Substitutions in an antibody Fv against a MerR family regulator

The target is a MerR family transcriptional regulator from Aneurinibacillus aneurinilyticus, possibly a single domain of it: MHTYTAKQITDILQSEGQNINLRTVRYCTQIGILPPLELVGNKRVYTDHHLYYIRAVLTLAKTGESLASIQEKLQSLSLEAIKKISEQMPLYHSERVLENQTHKISED

The starting Fv: VH: EVQLVESGGGLVQPGGSLRLSCAASGFTVSDYLIHWVRQSPGKGLEWVARIFPKIRKTRYADSVKGRFTISADTSKNTAYLQMNSLRAEDTAIYYCSREGTPEELALAYWGQGTLVTVSS VL: DIQMTQSPILLSASVGDRVTITCRASQDIDDRLAWYQQRTNGSPRLLIYSADSLASGVPSRFSGSRSGTDFTLTISSLQPEDIADYYCQQYEDQPYTFGAGTKVEIK

Computed backbone of the complex, before any changes:
Amino acid sequence: MHTYTAKQITDILQSEGQNINLRTVRYCTQIGILPPLELVGNKRVYTDHHLYYIRAVLTLAKTGESLASIQEKLQSLSLEAIKKISEQMPLYHSERVLENQTHKISED
Amino acid sequence: EVQLVESGGGLVQPGGSLRLSCAASGFTVSDYLIHWVRQSPGKGLEWVARIFPKIRKTRYADSVKGRFTISADTSKNTAYLQMNSLRAEDTAIYYCSREGTPEELALAYWGQGTLVTVSS
Amino acid sequence: DIQMTQSPILLSASVGDRVTITCRASQDIDDRLAWYQQRTNGSPRLLIYSADSLASGVPSRFSGSRSGTDFTLTISSLQPEDIADYYCQQYEDQPYTFGAGTKVEIK
Repeated sequence: MHTYTAKQITDILQSEGQNINLRTVRYCTQIGILPPLELVGNKRVYTDHHLYYIRAVLTLAKTGESLASIQEKLQSLSLEAIKKISEQMPLYHSERVLENQTHKISED
Repeated sequence: EVQLVESGGGLVQPGGSLRLSCAASGFTVSDYLIHWVRQSPGKGLEWVARIFPKIRKTRYADSVKGRFTISADTSKNTAYLQMNSLRAEDTAIYYCSREGTPEELALAYWGQGTLVTVSS
Repeated sequence: DIQMTQSPILLSASVGDRVTITCRASQDIDDRLAWYQQRTNGSPRLLIYSADSLASGVPSRFSGSRSGTDFTLTISSLQPEDIADYYCQQYEDQPYTFGAGTKVEIK
């Protein structure tokens, strides 16, 4: 199982054509939609499982699902089911939905 | 203007219960991570719990797990901290705090605090 | 848990002095470090986030820096209104943890 920093996760997703930035990866972590980070040595790291979760979030967001609905779905699914959803990521445009959620939260 | 106002503090005996309220204005509570942080002379500032109401995700410090419950009522734009099985070491000023924008994710807004005293 | 070791405990300085407070994390926390100011009888106020980013409305005499797991808050020219306690806090991992604080006073 590979381990990653938040920056490396962001770079991987960008190389896969996603319009996502470090801010959004960190936001997903902070709000708790991803599994807890793992401790390796003295550093908290992302794993391949976190990649599957982020890809699944992006895929589900492309279908117009709300963040609340996405969370309910991820909560009820096995890792294998989440992995299958993550494999569908190239079929949709998810960046607008996540950016809208992030933008809404940043407004006061 | 963003404001957080805590209430519900007071004097309580060990083993007792209190519910703290954090009334929010100037923003929608379900859109932000809301935290409780307490401050005491013995332990300084100590993070207690947080909630992201939109997806109903909560987290707790180990010292309060099983005894405290954080929640939010979006119709009242208010977060709560239900404190059960209180101990003397829970004596503190309890602050409600909201995280800033996704760019910040630090504790950008704080209420004035409410004092909880646990004493026989 | 990530321990945050803050120094000094007490700092006495004159108005106009450059003041430096340090904080060391027991683990790699990336840049996920905040600095707070707390005046007597007040609530904490966010000064710096992401180790070196100035929060909205905070005077530019405040700055933050990072070297590995060592973090520094600097007040370039101490003002009377800067008399307060200062706390660092990591928000990389839960439980979020604070330094023990630094009391800044005018001598």

Binder residues are labelled heavy or light, and unlabelled residues belong to the target. Numbering is sequential along each chain and follows no antibody scheme.

The site includes a helix bearing R23, R26, Y27, Q30 and I31, loop residues G32 and I33, and a helical patch at L67 and Q71. The heavy chain covers the largely nonpolar surface around I31, while acidic light-chain residues face R26 and the strand residues K43 and R44. All structures and binding changes described here are computational predictions, not observations.

1. This step combines heavy E103->D with light R32->E. The original glutamate grazes R23, and the arginine lies against the like-charged R26. For this pair, predicted binding to the target is steady, and the starting design remains the running best. Light E32 forms a salt bridge with R26 and the heavy D103 backbone bonds to R23, but heavy E99 and heavy L105 lose hydrogen bonds to Q30. The gains and losses may cancel.

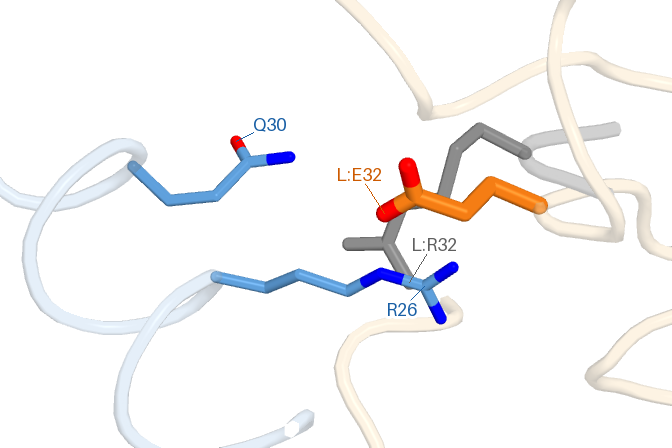
Light R32->E beside R26 and Q30, with the old side chain gray, the new one orange and target residues blue. Only one of the repeated predictions is pictured each time, with dashes for its possible hydrogen bonds; the text goes by what most predictions agree on, which may be fewer bonds.

2. Heavy L33->F changes a leucine resting on Q30 and I31, and light D93->T changes an aspartate paired with R44. As for this combination, the binder ends up binding far worse in the model, and both are dropped. The variant has no reliable placement on the target. Crowding by the ring and loss of the charge pair are both plausible causes.

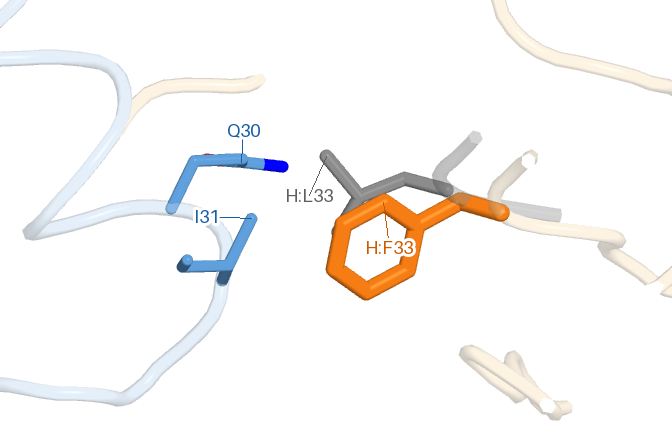
Heavy L33->F beside Q30 and I31.

3. Light D93->E lengthens the CDR-L3 side chain that forms a salt bridge with R44. The variant is predicted to engage the target more strongly than the running best does, and replaces it. Glutamate keeps the same packing and salt bridge, so the contacts do not explain the gain. Its extra methylene may let the charges meet with less strain.

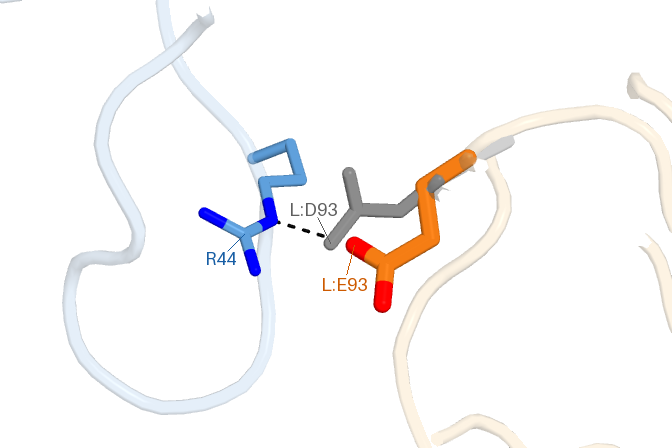
Light D93->E next to R44.

4. Heavy I55->L, heavy L105->T and light E93->L enter together. The isoleucine touches I31, I33, L67 and Q71; the leucine lies along R26, Y27 and Q30; the glutamate pairs with R44. In predicted binding, the advantage goes to the running best by a wide margin. Heavy L55 trades I33 for A68, heavy T105 reaches only Q30, and light L93 touches R44 without a salt bridge. Reduced helix coverage and the missing charge probably both matter.

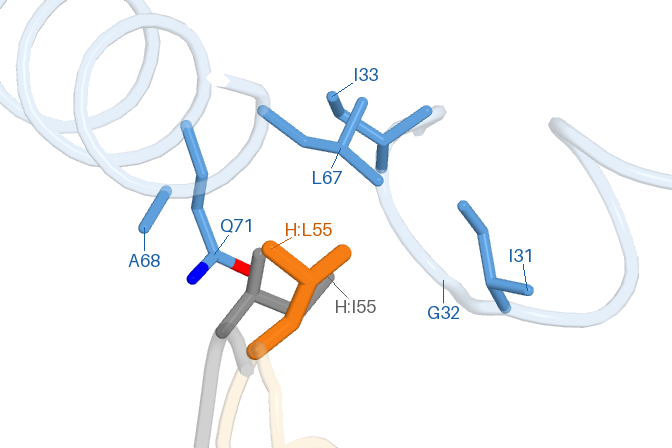
Heavy I55->L among I31, I33, L67, A68 and Q71.

5. Heavy P102->V and heavy E103->Q alter adjacent CDR-H3 residues, each only brushing R23 in the running best. The computed change in binding is a large decrease, and neither is kept. No dependable bound arrangement emerges. Proline may hold the loop in shape, or glutamate may offer useful attraction to this basic helix.

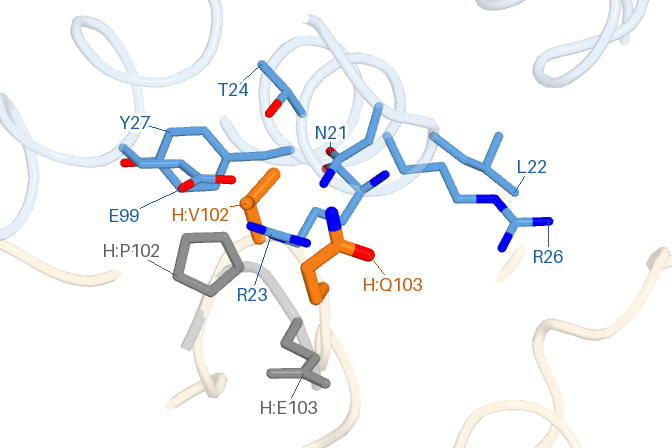
Heavy P102->V and heavy E103->Q, laid onto the earlier design's pose near R23, R26 and Y27.

6. Heavy L33->V shortens the CDR-H1 side chain that meets Q30 and I31. For this substitution, predicted binding is much lower, so leucine stays. The model cannot place the variant with confidence. Valine is also hydrophobic, which suggests that the position depends on leucine's reach and shape.

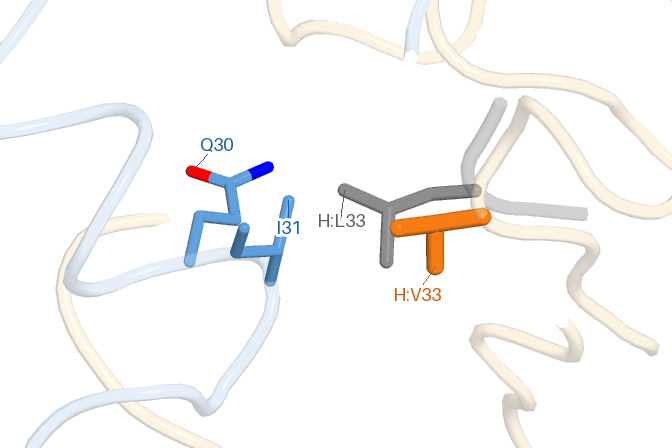
Heavy L33->V next to Q30 and I31.

7. Heavy R50->Y replaces a CDR-H2 arginine that donates a hydrogen bond to the Q30 backbone. With tyrosine, the binder ends up with far weaker predicted binding, and the substitution is discarded. Its position on the target is uncertain. A bulky, rigid ring may be unable to present a donor where the flexible, positive side chain does.

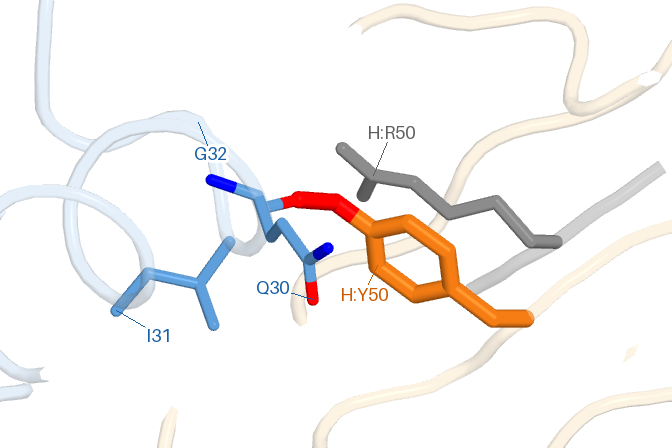
Heavy R50->Y near Q30, I31 and G32.

8. This step joins heavy R50->H, light R32->F and light E93->F. The old residues contact, respectively, the Q30 backbone, R26 and Q30, and R44. The variant is expected to engage the target less strongly than the running best does, and is set aside. In a shifted pose, histidine keeps the backbone bond, light F32 touches L22 and R26, and light F93 touches L37 and R44. The new packing may not repay the lost R44 salt bridge and N42 contacts.

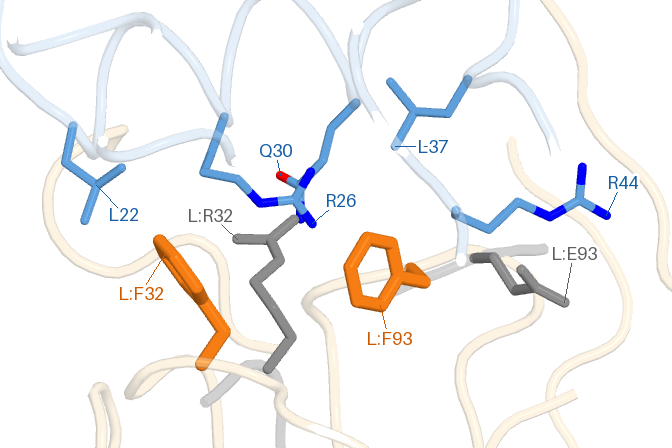
Light R32->F and light E93->F with L22, R26, Q30, L37 and R44.

9. Light Q94->E and light Y96->R change CDR-L3, where the glutamine skims Q30 and the tyrosine hydrogen-bonds to it. Against the running best, the predicted advantage goes to the variant, and both substitutions carry forward. Light R96 bonds to Q30, light E94 still only skims it, and heavy E99 loses its bond there. These contacts leave the gain unexplained, and neither substitution can be credited alone.

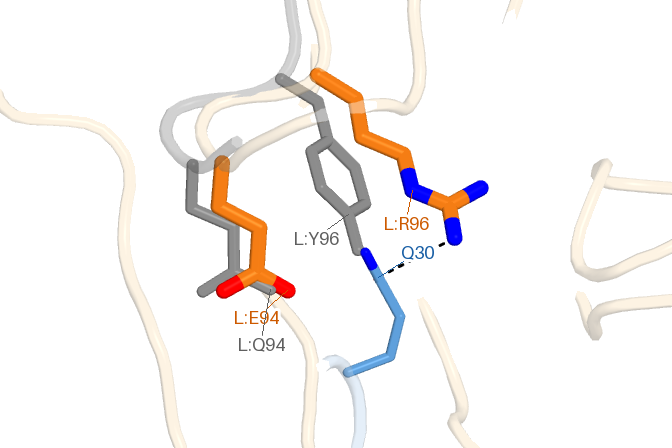
Light Y96->R and light Q94->E around Q30.

10. Light P95->Y replaces a CDR-L3 proline with no consistent target contact. The computed change in binding is negligible, and the running best stands. Tyrosine likewise finds no lasting partner, although heavy I55 gains contact with I33 and the light E93 backbone bonds to Q30. The ring may be tolerated because it lies clear of the target in this pose.

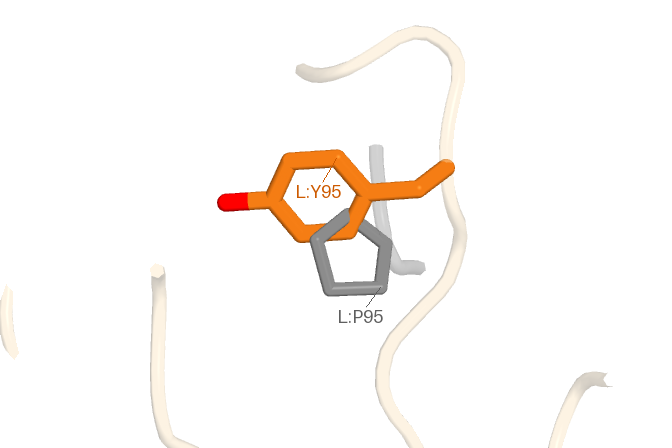
Light P95->Y, with no target residue near enough to draw.

11. Light R32->Q neutralizes the CDR-L1 side chain lying against the positive R26. For this substitution, modelled binding is about level, and the running best is unchanged. Glutamine still touches R26, and the heavy chain picks up contacts near the target's C-terminus. Together with step 1, this suggests that the like-charge pairing costs little.

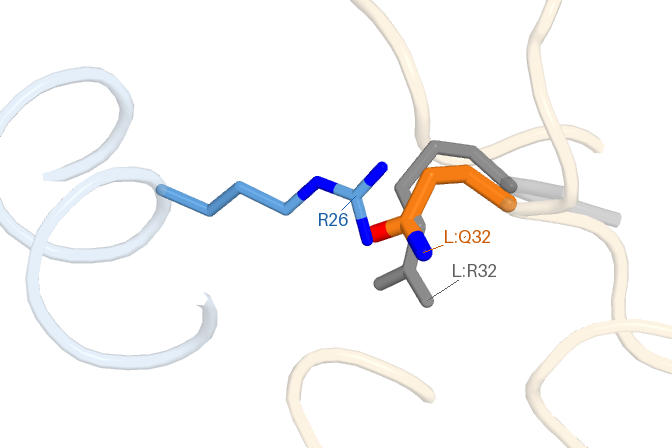
Light R32->Q beside R26.

12. Heavy L105->A trims the CDR-H3 leucine that spans R26, Y27 and Q30. With alanine, the binder ends up binding far worse in the prediction, so leucine is retained. No trustworthy complex results. A methyl group probably cannot cover the helix surface that leucine buries, consistent with the reduced reach of threonine in step 4.

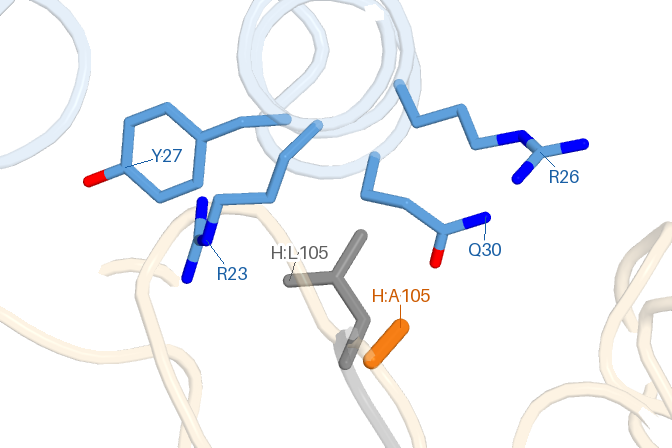
Heavy L105->A, laid onto the earlier design's pose beside R23, R26, Y27 and Q30.

13. Heavy F52->Y, heavy T101->D and light D28->Y are combined. The phenylalanine rests on I31 and L67, the threonine grazes R23, and the aspartate makes a backbone bond with N42 and a salt bridge with K43. The variant is predicted to engage the target much less strongly than the running best does, and is dropped. The binder shifts: heavy Y52 moves to L37 and L39, heavy D101 meets R26, and light Y28 has no stable partner. Losing both the nonpolar contact and the charge pair may explain the decline.

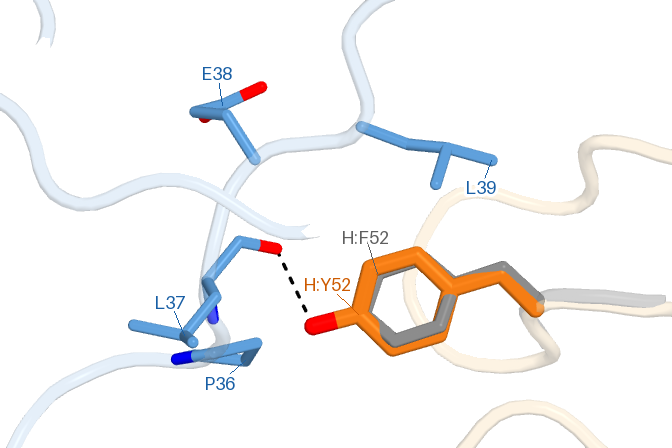
Heavy F52->Y near P36, L37, E38 and L39, with the old binder laid onto the new pose.

14. Heavy R50->K accompanies light R32->Q and light P95->Y. Beforehand, the heavy arginine bonds to the Q30 backbone, the light arginine abuts R26, and the proline makes no regular contact. The predicted binding advantage lies with the variant, which becomes the running best. The pose shifts, and heavy K50 bonds to both the backbone and side chain of Q30. Light Q32 stays on R26, light Y95 reaches R44, and light E92 gains a salt bridge with R26, while light D28 loses its N42 bond and K43 packing. Both light substitutions are neutral alone, so the gain plausibly comes from lysine or from the combination.

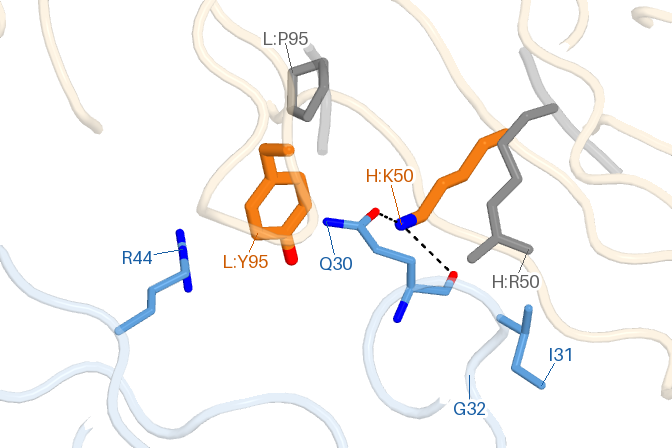
Heavy R50->K and light P95->Y with Q30, I31, G32 and R44.

15. This step brings heavy I55->Q, heavy R59->Y and light E93->R. The isoleucine sits among I31, I33, L67 and Q71, the arginine brushes P36, and the glutamate touches R44 while its backbone bonds to Q30. The computed change in binding is a steep decrease, and none is kept. The bound geometry is unresolved. A polar group in the nonpolar patch and a positive charge beside R44 are both likely liabilities.

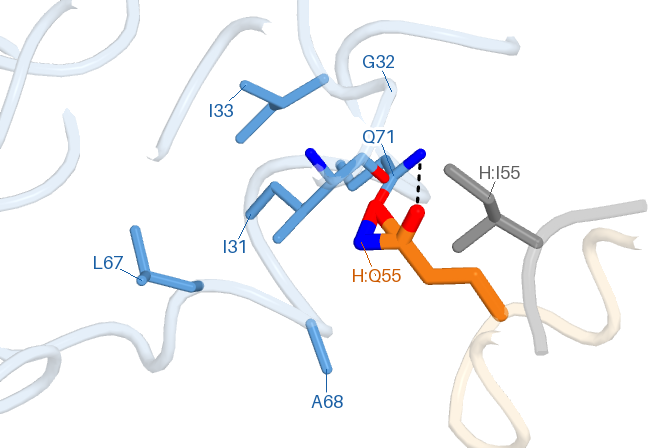
Heavy I55->Q among I31, I33, L67 and Q71.

16. Heavy K57->V and heavy L105->A alter a lysine lying over G32 and the leucine against Y27 and Q30. For this pair, predicted binding is far lower, and the running best holds. Valine preserves the G32 contact, whereas alanine keeps Q30 but loses Y27. Step 12 suggests that the alanine could account for the loss, leaving valine's effect unknown.

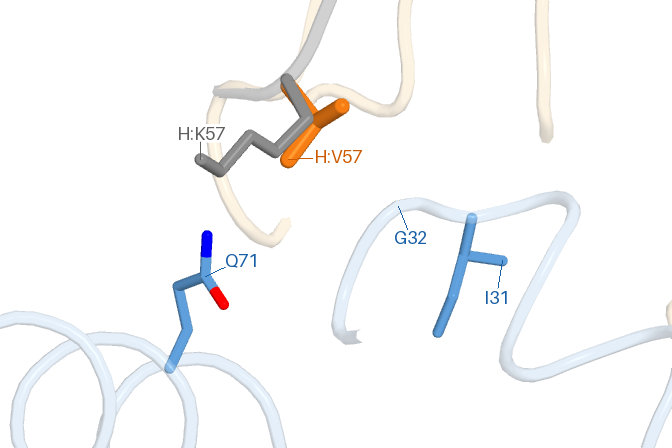
Heavy K57->V near I31, G32 and Q71, with the old binder laid onto the new pose.

17. Heavy K50->Y, heavy I55->Y and light Q27->E change the lysine bonded to Q30, the isoleucine in the patch around I31 and L67, and a glutamine bonded to the N42 backbone. As for this set, the binder ends up with much poorer modelled binding, and it is rejected. No convincing docking is found. Tyrosine at heavy 50 is already unfavorable in step 7, and a second ring may crowd the neighboring patch.

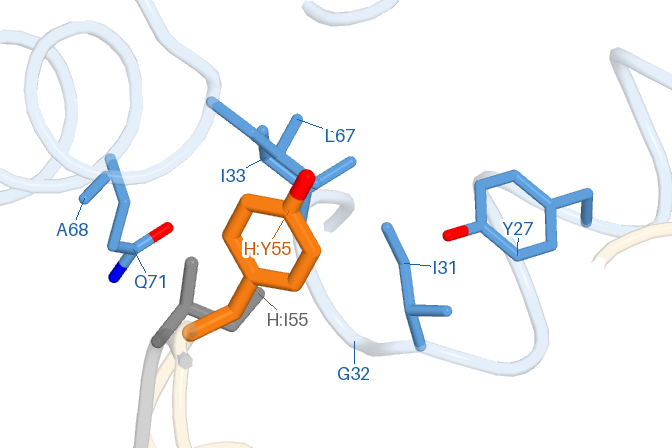
Heavy I55->Y, laid onto the earlier design's pose among Y27, I31, I33, L67 and Q71.

The best design overall comes from step 14 and is predicted to bind far better than the starting Fv, with a confidently modelled interface. It carries heavy R50->K and, on the light chain, R32->Q, D93->E, Q94->E, P95->Y and Y96->R.

Its sequence: VH: EVQLVESGGGLVQPGGSLRLSCAASGFTVSDYLIHWVRQSPGKGLEWVAKIFPKIRKTRYADSVKGRFTISADTSKNTAYLQMNSLRAEDTAIYYCSREGTPEELALAYWGQGTLVTVSS VL: DIQMTQSPILLSASVGDRVTITCRASQDIDDQLAWYQQRTNGSPRLLIYSADSLASGVPSRFSGSRSGTDFTLTISSLQPEDIADYYCQQYEEEYRTFGAGTKVEIK

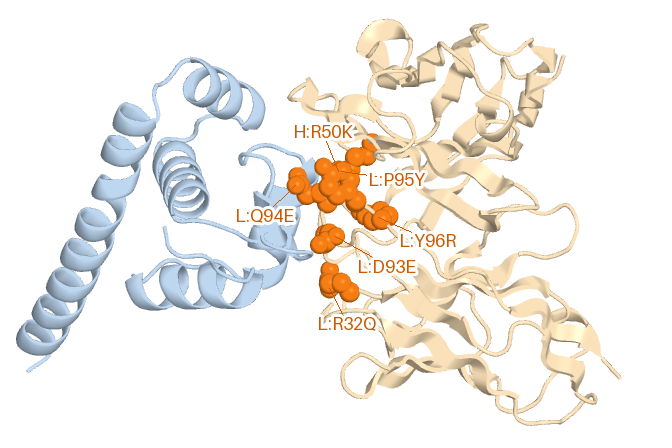
The final complex, with the target pale blue, the binder pale orange and side chains that differ from the start as orange spheres.

The predictions favor a binder that fits nonpolar side chains closely around Y27, Q30 and I31. Leucine at heavy 33 and heavy 105 has the clearest support, since shortening either alone is very costly. Heavy F52 and heavy I55 extend this surface toward L67 and appear worth keeping, although their replacements are tested only in combinations. At heavy 50, the predictions favor a flexible, positive hydrogen-bond donor for Q30, with lysine in the best design.

On the light chain, they favor acidic residues facing the target's arginines: glutamate over aspartate at light 93 beside R44, with light D30, D31 and E92 around R26. Light E94 and light R96 help as a pair, while light 32 and light 95 are more permissive. The changes to avoid are smaller residues at the two leucines, tyrosine at heavy 50 and, less certainly, removing the acid at light 93 or altering heavy P102 and heavy E103 together.